Designing a nanobody against a bacterial gliding motility protein

The target is a gliding motility protein from bacteria, possibly a single domain of it, with this sequence: MLIDMAGNVIVTVDNGVKKRDMYSLAALAAANFGAMCSMAKIVGEDEFSLLFHKGQKENIYFSRVNDEFLLINIFNNDVTLGFLRLKMAQVIEELSSVLD

Its site brings together strands, loops and the end of the last helix, mixing hydrophobic and acidic side chains. The binder is a 126-residue nanobody that starts as: QVQLVESGGGLVQAGGSLRLSCAASGRTFSINQVGWFRQAQGKEREFVATIMLSFGYPYYTNSVKGRFTISRDDATNTVYLQMNSLKPEDTAIYYCAAALKMTTSPSRFEANAPYWGQGTQVTVSS

Co-folded model of the target and the binder:
């Protein structure tokens, strides 16, 4: 899902069987990302290079597109984080041509 | 080079409706965001609505939410602003603008939009 830093949902793509409350998830994801950026600065980093929440069944991966936009991926354990990171790097490169 | 032409302005009574059109011509494939601004006499230009064309994502200023709807027709390269429940305070010259890259910030959109129409007058009488 593509969101802005305020938690507005710009685009969602749902390949899952269950429907989720994507609006609540987007708001929480934006807040979580902001808190992690603040925490990174406290420990002497500009940002953390990997933001990933591991669950028993579902996982969440955060990708910064630029200063305004985030990609949020929810995926099950059939998808490896390494493969997802490679695909998201490609998606971010494509998005950078059309996002400010 | 892109040219933008607004149309659909006019005089309407309070509570009435108008639909503004912004027709784009030229190298329109490079445009990714279109928006509407308005300027009342003696006031600064203000943001009204915008649409991110690739995503179909609309955004509105608070004073027009629920009354105005922005939409597009890709076949004609035209963006519309449907204005319902018009109020005298909606009276202004309405400008269409287009940008090469999308942003959720109205001020960044305004600052970076290279293409602007000439404006169309909307007058709402009481």
């Amino acid at each position: 899902m593509l969101i802005d830093m305020a938690g507005n949902v710009i685009v969602t793509v749902d390949n899952g069987v269950k429907k989720r409350d994507m609006y609540s998830l987007a708001a929480l994801a934006a807040a979580n990302f902001g808190a992690m950026c603040s925490m990174a600065k406290i420990v002497g980093e500009d940002e953390f290079s990997l933001l990933f929440h591991k669950g028993q069944k579902e996982n969440i991966y955060f990708s910064r597109v630029n200063d305004e936009f985030l990609l949020i991926n929810i995926f099950n354990n059939d998808v490896t984080l390494g493969f997802l990171r490679l695909k998201m790097a490609q998606v971010i490169e494509e998005l950078s041509s059309v996002l400010d | 080079q892109v040219q933008l032409v607004e149309s659909g302005g006019g005089l309407v009574q309070a509570g009435g409706s108008l639909r503004l059109s912004c027709a784009a011509s030229g190298r329109t494939f490079s445009i990714n965001q279109v928006g509407w601004f308005r300027q009342a006499q003696g006031k600064e230009r203000e943001f009204v609505a915008t649409i991110m064309l690739s995503f179909g994502y609309p955004y509105y200023t608070n004073s027009v939410k629920g009354r105005f709807t922005i939409s597009r027709d890709d076949a004609t390269n035209t963006v519309y602003l449907q204005m319902n429940s018009l109020k005298p305070e909606d009276t202004a010259i309405y400008y269409c603008a287009a940008a090469l890259k999308m942003t959720t910030s109205p001020s960044r959109f305004e600052a970076n939009a290279p293409y602007w129409g000439q404006g169309t007058q909307v007058t709402v009488s009481s």

Residues are numbered sequentially along each chain, without an antibody numbering scheme. Every structure and verdict here is computed, not measured at the bench.

At the outset, the binder's CDR2 loop lies against the target's Leu2, Ile10, Val11, Phe69 and Leu99. CDR3 runs along target residues Val98 to Asp100 and reaches Asp4, Glu68 and Phe69, while CDR1 touches Val98. Each round mutates the best design so far and is judged against it.

1. What does S105N+N112R do to predicted affinity for the target? Prediction: It raises it. In CDR3, Asn112 made a hydrogen bond to the target's Asp100, whereas the longer, positively charged Arg112 rests against that aspartate and forms a salt bridge. Binder position 105 only grazes the target's Glu68, as serine or asparagine. The charge pairing is a plausible source of the gain, though the mutations are not tested apart. Both are carried forward.

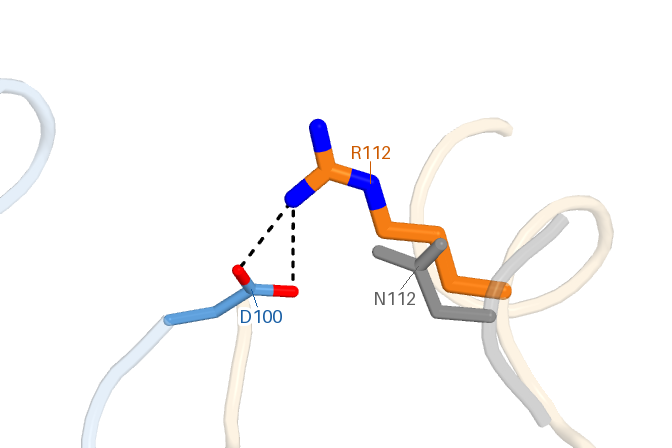
N112R beside the target's Asp100, with the old side chain in gray, the new one in orange and target residues in blue. In every panel, a dashed line is a polar contact in that particular model; only those that persist from model to model count as bonds in the text.

2. What is the expected binding outcome of L100H+K101I? Prediction: Greatly diminished binding, with no reliable placement of the binder. In CDR3, Lys101 lay along the target's Val98, Leu99 and Asp100, an acidic chain end that should suit a long, positive side chain better than isoleucine. The binder's Leu100 had no lasting target contact but may support the loop. Neither mutation is kept.

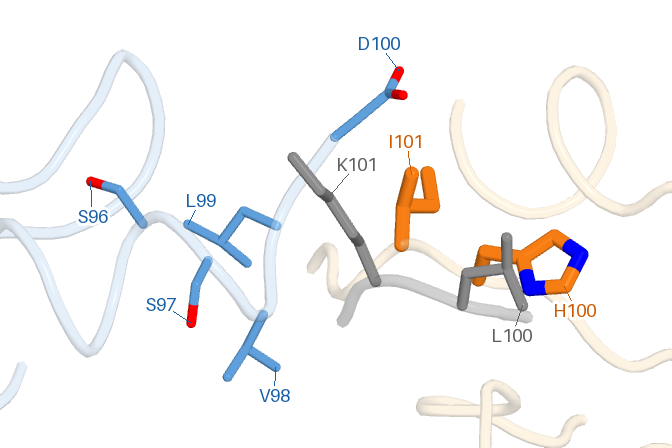
L100H and K101I near target residues Ser96 to Asp100.

3. Is T103A+R108G expected to impair binding? Prediction: Yes, severely, and the model no longer settles on a bound arrangement. The binder's Thr103 hydrogen-bonded to the target's Glu68, and Arg108, also in CDR3, formed salt bridges with Asp67 and Glu68. Alanine and glycine offer this acidic loop neither a hydroxyl nor a charge, which probably explains the loss. The pair is dropped.

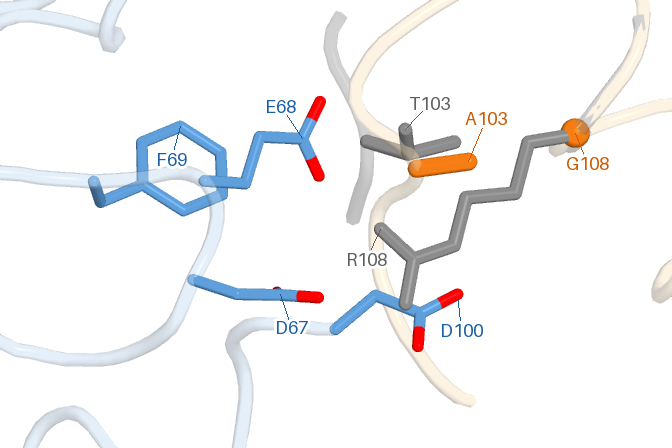
T103A and R108G laid onto the earlier design's pose, near the target's Asp67 and Glu68.

4. Does Y57R+M102A make this nanobody a weaker binder in the model? Prediction: No, binding is about unchanged. In CDR2, Arg57 trades the tyrosine's packing against the target's Val9 and Ile10 for a hydrogen bond to the Val9 backbone. In CDR3, Ala102 loses the methionine's packing against the target's Val98 and Leu99 but keeps the backbone hydrogen bonds to Val98 and Asp100. New contacts may compensate: the binder's Met52, Phe55 and Lys101 reach the target's Ile10, Val98 and Ser96 backbone, respectively. With no clear gain, the pair is set aside.

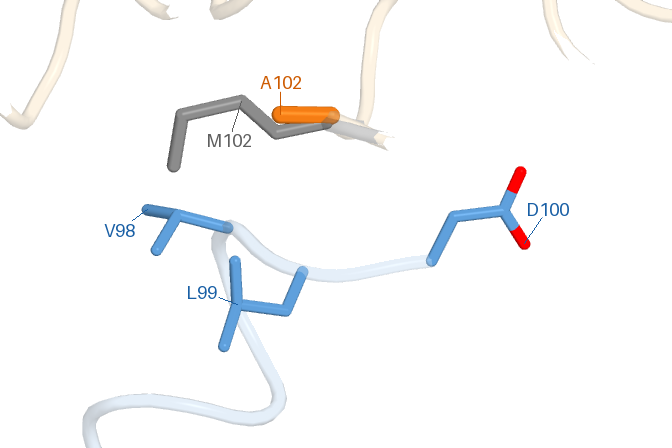
M102A beside the target's Val98, Leu99 and Asp100.

5. How should L100I+N105D rank against the best design so far in predicted binding? Prediction: Below it. The contacts do not explain this, since binder position 100 still has no lasting hold on the target and position 105 still only brushes Glu68. Aspartate may be repelled by that target glutamate, or the branched isoleucine may disturb CDR3. Both are discarded.

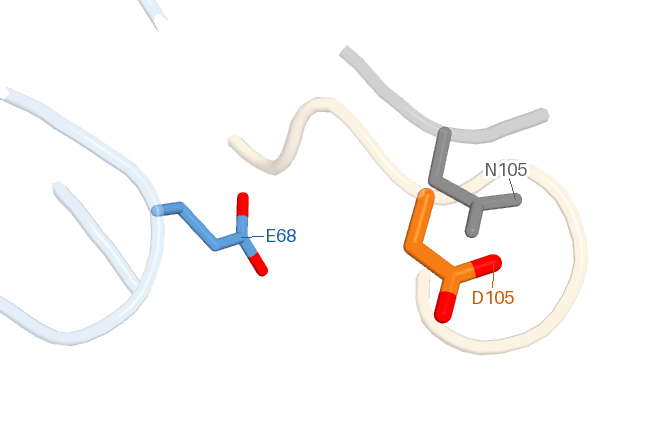
N105D next to the target's Glu68.

6. Can R108A+R112F out-bind the best design so far in the model? Prediction: No, it falls far short, and its position on the target becomes uncertain. The binder's Arg108 paired with the target's Asp67 and Glu68, and Arg112 with Asp100. Neither alanine nor phenylalanine can form a salt bridge, so the likely cost is leaving these acidic groups without positive partners. The arginines stay.

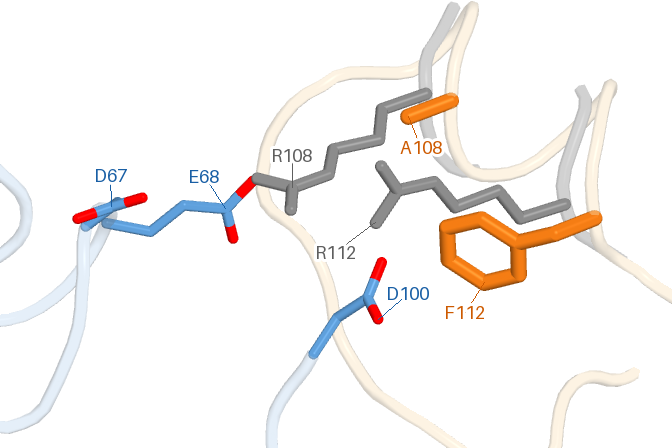
R108A and R112F with the target's Asp67, Glu68 and Asp100.

7. What does M52E+F55W do to predicted affinity? Prediction: It lowers it sharply, leaving no dependable model of the complex. In CDR2, Met52 leaned on the target's Phe69, and Phe55 sat among Leu2, Ile10, Val11 and Leu99. Glutamate brings a charge to a greasy surface, and tryptophan may be too large for the space. Either could be responsible, and neither is adopted.

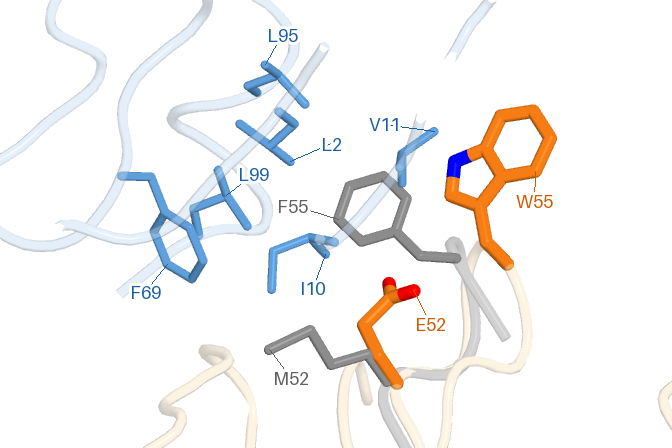
M52E and F55W laid onto the earlier design's pose, near the target's Leu2, Ile10, Val11, Phe69 and Leu99.

8. What is the expected binding outcome of F55L+T104F? Prediction: Much poorer binding, with no trustworthy bound structure. Leucine at binder position 55 remains hydrophobic but lacks the ring that covered the target's Leu2, Ile10, Val11 and Leu99. In CDR3, Thr104 hydrogen-bonded to the target's Asp4 and Glu68 and nestled against Asp4 and Phe69, where a rigid phenyl ring might be crowded. The pair is dropped.

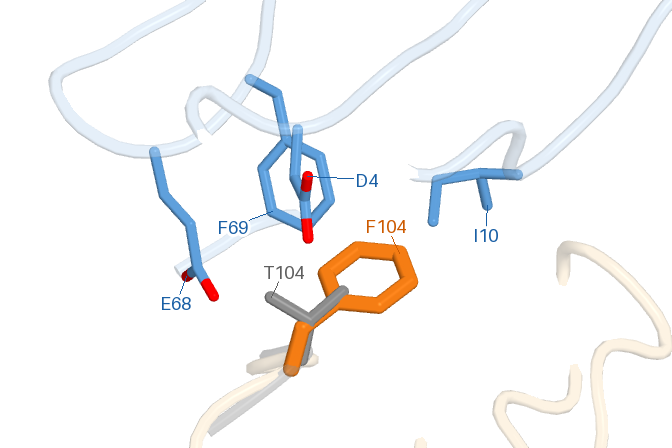
T104F laid onto the earlier design's pose, among the target's Asp4, Ile10, Glu68 and Phe69.

9. Is T103S+R112Q expected to impair binding? Prediction: Yes, heavily, and the binder finds no convincing position. Glutamine at binder position 112 removes the charge that paired with the target's Asp100. Serine at 103 keeps the hydroxyl that threonine offered to the target's Glu68, but losing the methyl group may loosen its orientation. The contacts alone cannot say why such mild changes cost so much. Neither is kept.

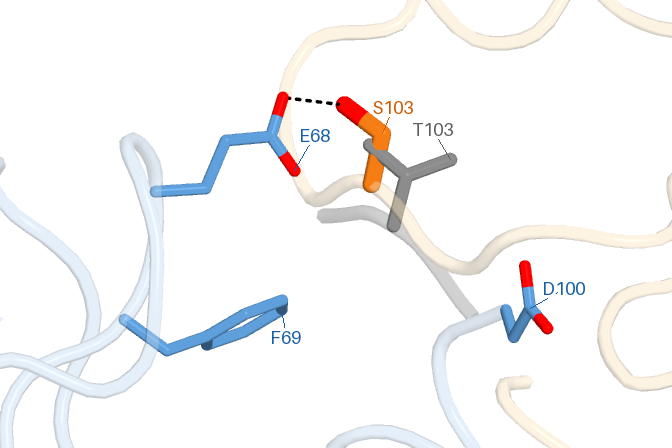
T103S near the target's Glu68, Phe69 and Asp100.

10. Does F55M+Y57T make this nanobody a weaker binder in the model? Prediction: Yes, far weaker, and the complex cannot be modelled with confidence. The binder's Phe55 covered the hydrophobic patch around the target's Leu2 and Val11, while Tyr57 lay against Val9 and Ile10. Flexible methionine and short threonine probably cannot replace those broad, flat surfaces. Both rings stay.

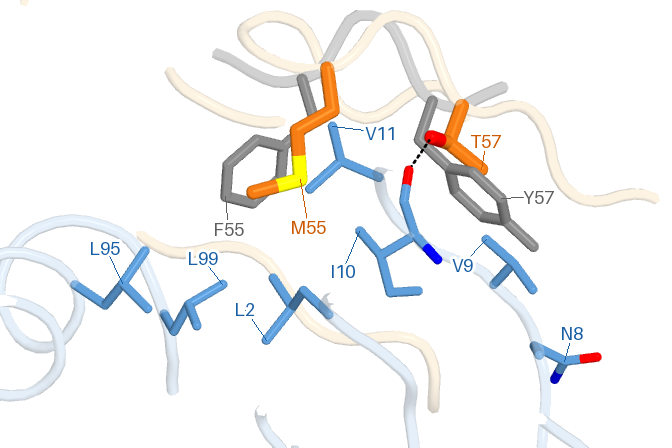
F55M and Y57T facing the target's Leu2, Val9, Ile10, Val11 and Leu99.

11. How should F55L+Y57M rank against the best design so far in predicted binding? Prediction: Far below it, with no reliable docking. Both new CDR2 side chains are hydrophobic, so greasiness alone seems insufficient around the target's Ile10. Because the binder's Tyr57 was replaced without a net loss in round 4, suspicion falls on losing Phe55, although it is never mutated alone. This pair is also discarded.

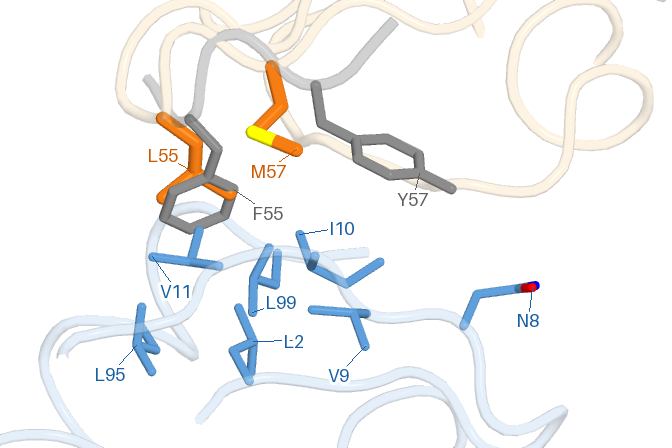
F55L and Y57M facing the target's Leu2, Val9, Ile10, Val11 and Leu99.

12. Can N32H+R112S out-bind the best design so far in the model? Prediction: No, it roughly ties. In CDR1, His32 touches the target's Val98 as asparagine did. The binder's Ser112 gives up the salt bridge and only skims the target's Asp100. Unless histidine compensates, that bridge is dispensable, which tempers the reading of round 1 and points toward the mutations at 108 and 103 in rounds 6 and 9. The best design so far stands.

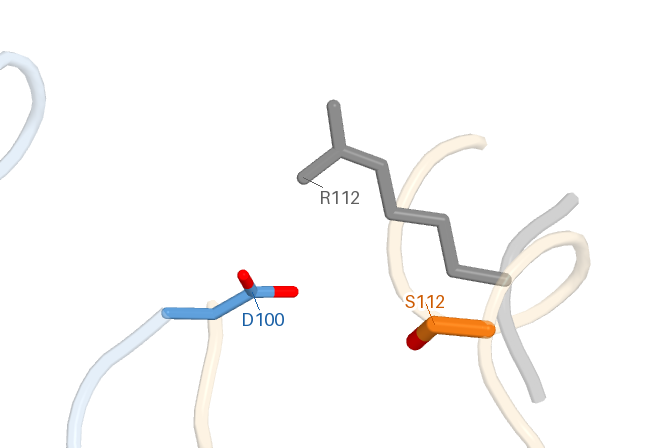
R112S beside the target's Asp100.

13. What does M102V+T104Y do to predicted affinity? Prediction: It lowers it greatly, and no credible bound arrangement emerges. The binder's Met102 paired its backbone with the target's Val98 and Asp100. Alanine preserved that pairing, but valine branches close to the backbone and may distort it. Tyrosine at binder position 104, like phenylalanine earlier, may not fit beside the target's Asp4, Glu68 and Phe69. Neither is carried forward.

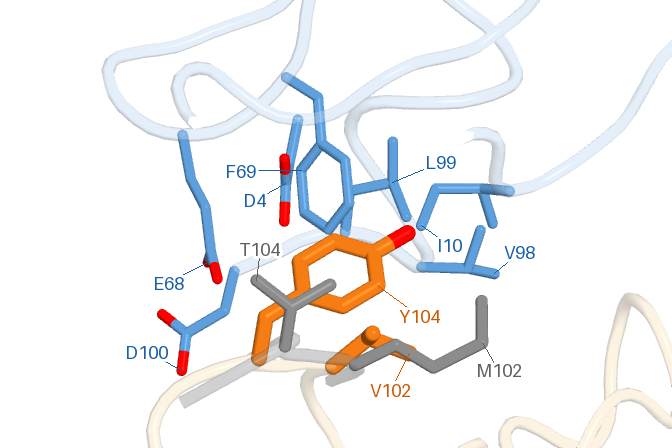
M102V and T104Y laid onto the earlier design's pose, near the target's Asp4, Glu68, Phe69 and Val98 to Asp100.

14. What is the expected binding outcome of L100F+K101F? Prediction: Severely diminished binding, with the binder's placement left unresolved. As in round 2, the binder loses Lys101, which lay along the target's Val98 to Asp100, together with Leu100, which had no stable target contact. Adjacent rings remove a positive charge and may reshape CDR3. The original residues remain.

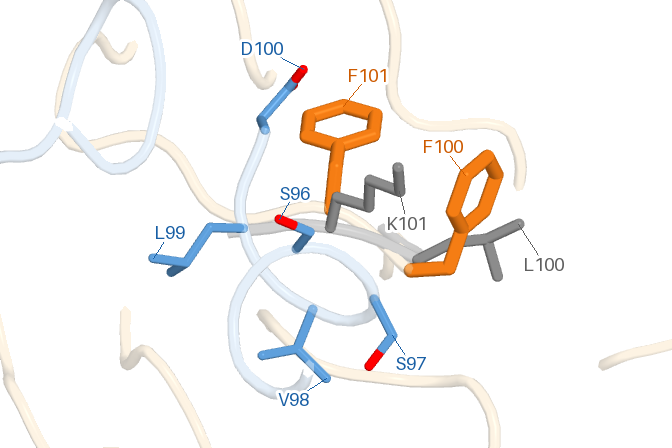
L100F and K101F laid onto the earlier design's pose, near target residues Ser96 to Asp100.

15. Is P58A+T104L expected to impair binding? Prediction: No, it improves binding. The binder's Leu104 gives up threonine's side-chain hydrogen bonds but fits against the target's Asp4, Glu68 and Phe69, keeping the backbone hydrogen bond to Glu68. The binder also gains hydrogen bonds from the Asn105 backbone to the target's Glu68, and from Arg108 to the Asp100 backbone. Leucine may fill this space with a flexibility that rings lack. Position 58 in CDR2 makes no lasting contact before or after, but removing proline could help indirectly. Both mutations are carried forward.

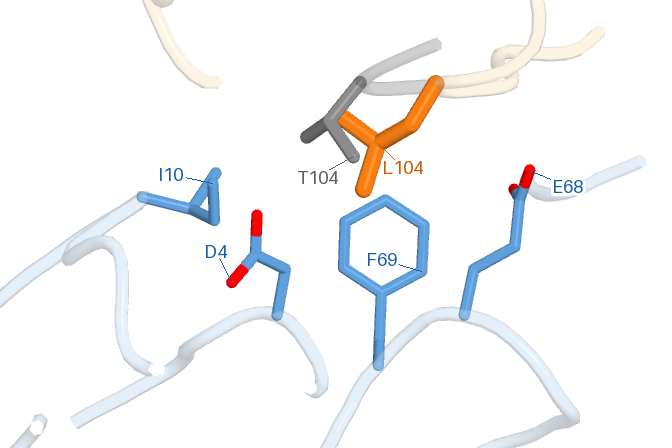
T104L among the target's Asp4, Ile10, Glu68 and Phe69.

16. Does M52L+S54R make this nanobody a weaker binder in the model? Prediction: No, a stronger one. In CDR2, Leu52 only grazes the target's Phe69, where methionine packed more fully. Arg54 just reaches the target's Val98, whereas serine had no consistent contact. Such light touches do not explain the gain, though extra positive charge may suit this acidic site. Both mutations are kept.

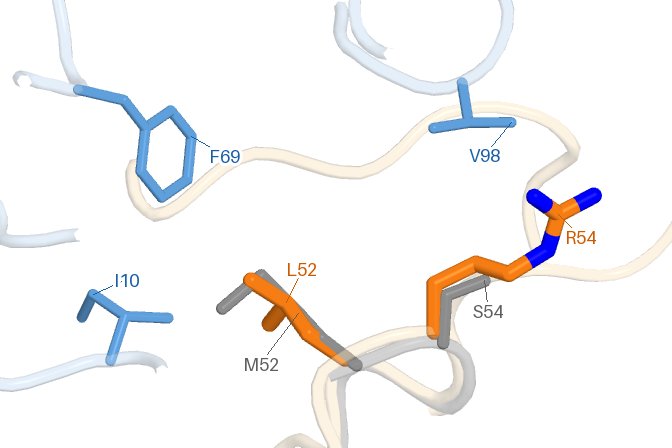
M52L and S54R near the target's Ile10, Phe69 and Val98.

17. How should M102V+L104H rank against the best design so far in predicted binding? Prediction: Far below it. The binder's Val102 touches the target's Phe69 and Leu99 and keeps the backbone hydrogen bond to Val98, but loses the one to Asp100. His104 hydrogen-bonds to the target's Asp4 and still meets Phe69, but lets go of Glu68. Elsewhere, the binder's Phe55 leaves the target's Phe69, Asn105 loses its bond to Glu68, and Arg108 stops resting on Asp100. Gains by the binder's Arg54, Lys101 and Arg108, at the target's Val98, Ser96 and Asp67 respectively, apparently cannot offset the weakened backbone bonding. The pair is dropped.

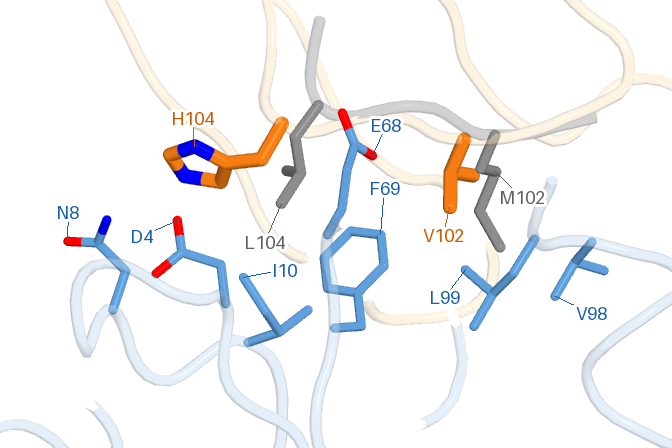
M102V and L104H near the target's Asp4, Glu68, Phe69, Val98 and Leu99.

The best design overall comes from round 16 and carries M52L+S54R+P58A+T104L+S105N+N112R. Its interface is confidently modelled, and it is predicted to bind far better than the starting design. Its sequence is: QVQLVESGGGLVQAGGSLRLSCAASGRTFSINQVGWFRQAQGKEREFVATILLRFGYAYYTNSVKGRFTISRDDATNTVYLQMNSLKPEDTAIYYCAAALKMTLNPSRFEARAPYWGQGTQVTVSS

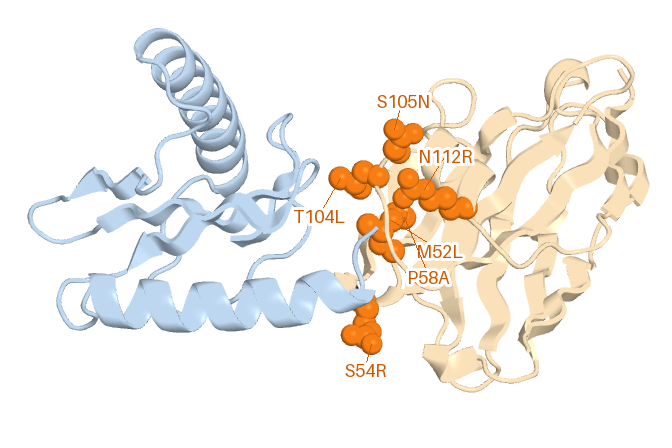
The whole final complex, with the target in pale blue, the binder in pale orange and side chains that differ from the start as orange spheres.

What does this target want from a binder? Since every round changes two residues, the lessons for single positions are inferences. The predictions favor phenylalanine at binder position 55, which finally contacts the target's Leu2, Ile10, Val11, Phe69, Leu95 and Leu99. They also favor a CDR3 held by its backbone, with position 102 bonded to the target's Val98 and Asp100, and positions 104 and 105 to Glu68. Methionine or alanine suits 102, and leucine suits 104.

For the target's acidic groups, the predictions favor the binder's Thr103 and Arg108 at Glu68, and Lys101 along the chain end, with Leu100 retained beside it. Arg112 pairs with the target's Asp100 but appears more negotiable, as do binder positions 32 and 57. The changes to avoid, on this computed evidence, are replacing Phe55, putting valine at 102 or a ring at 104, stripping the charge from 101 or 108, and adding acidic residues at 52 or 105.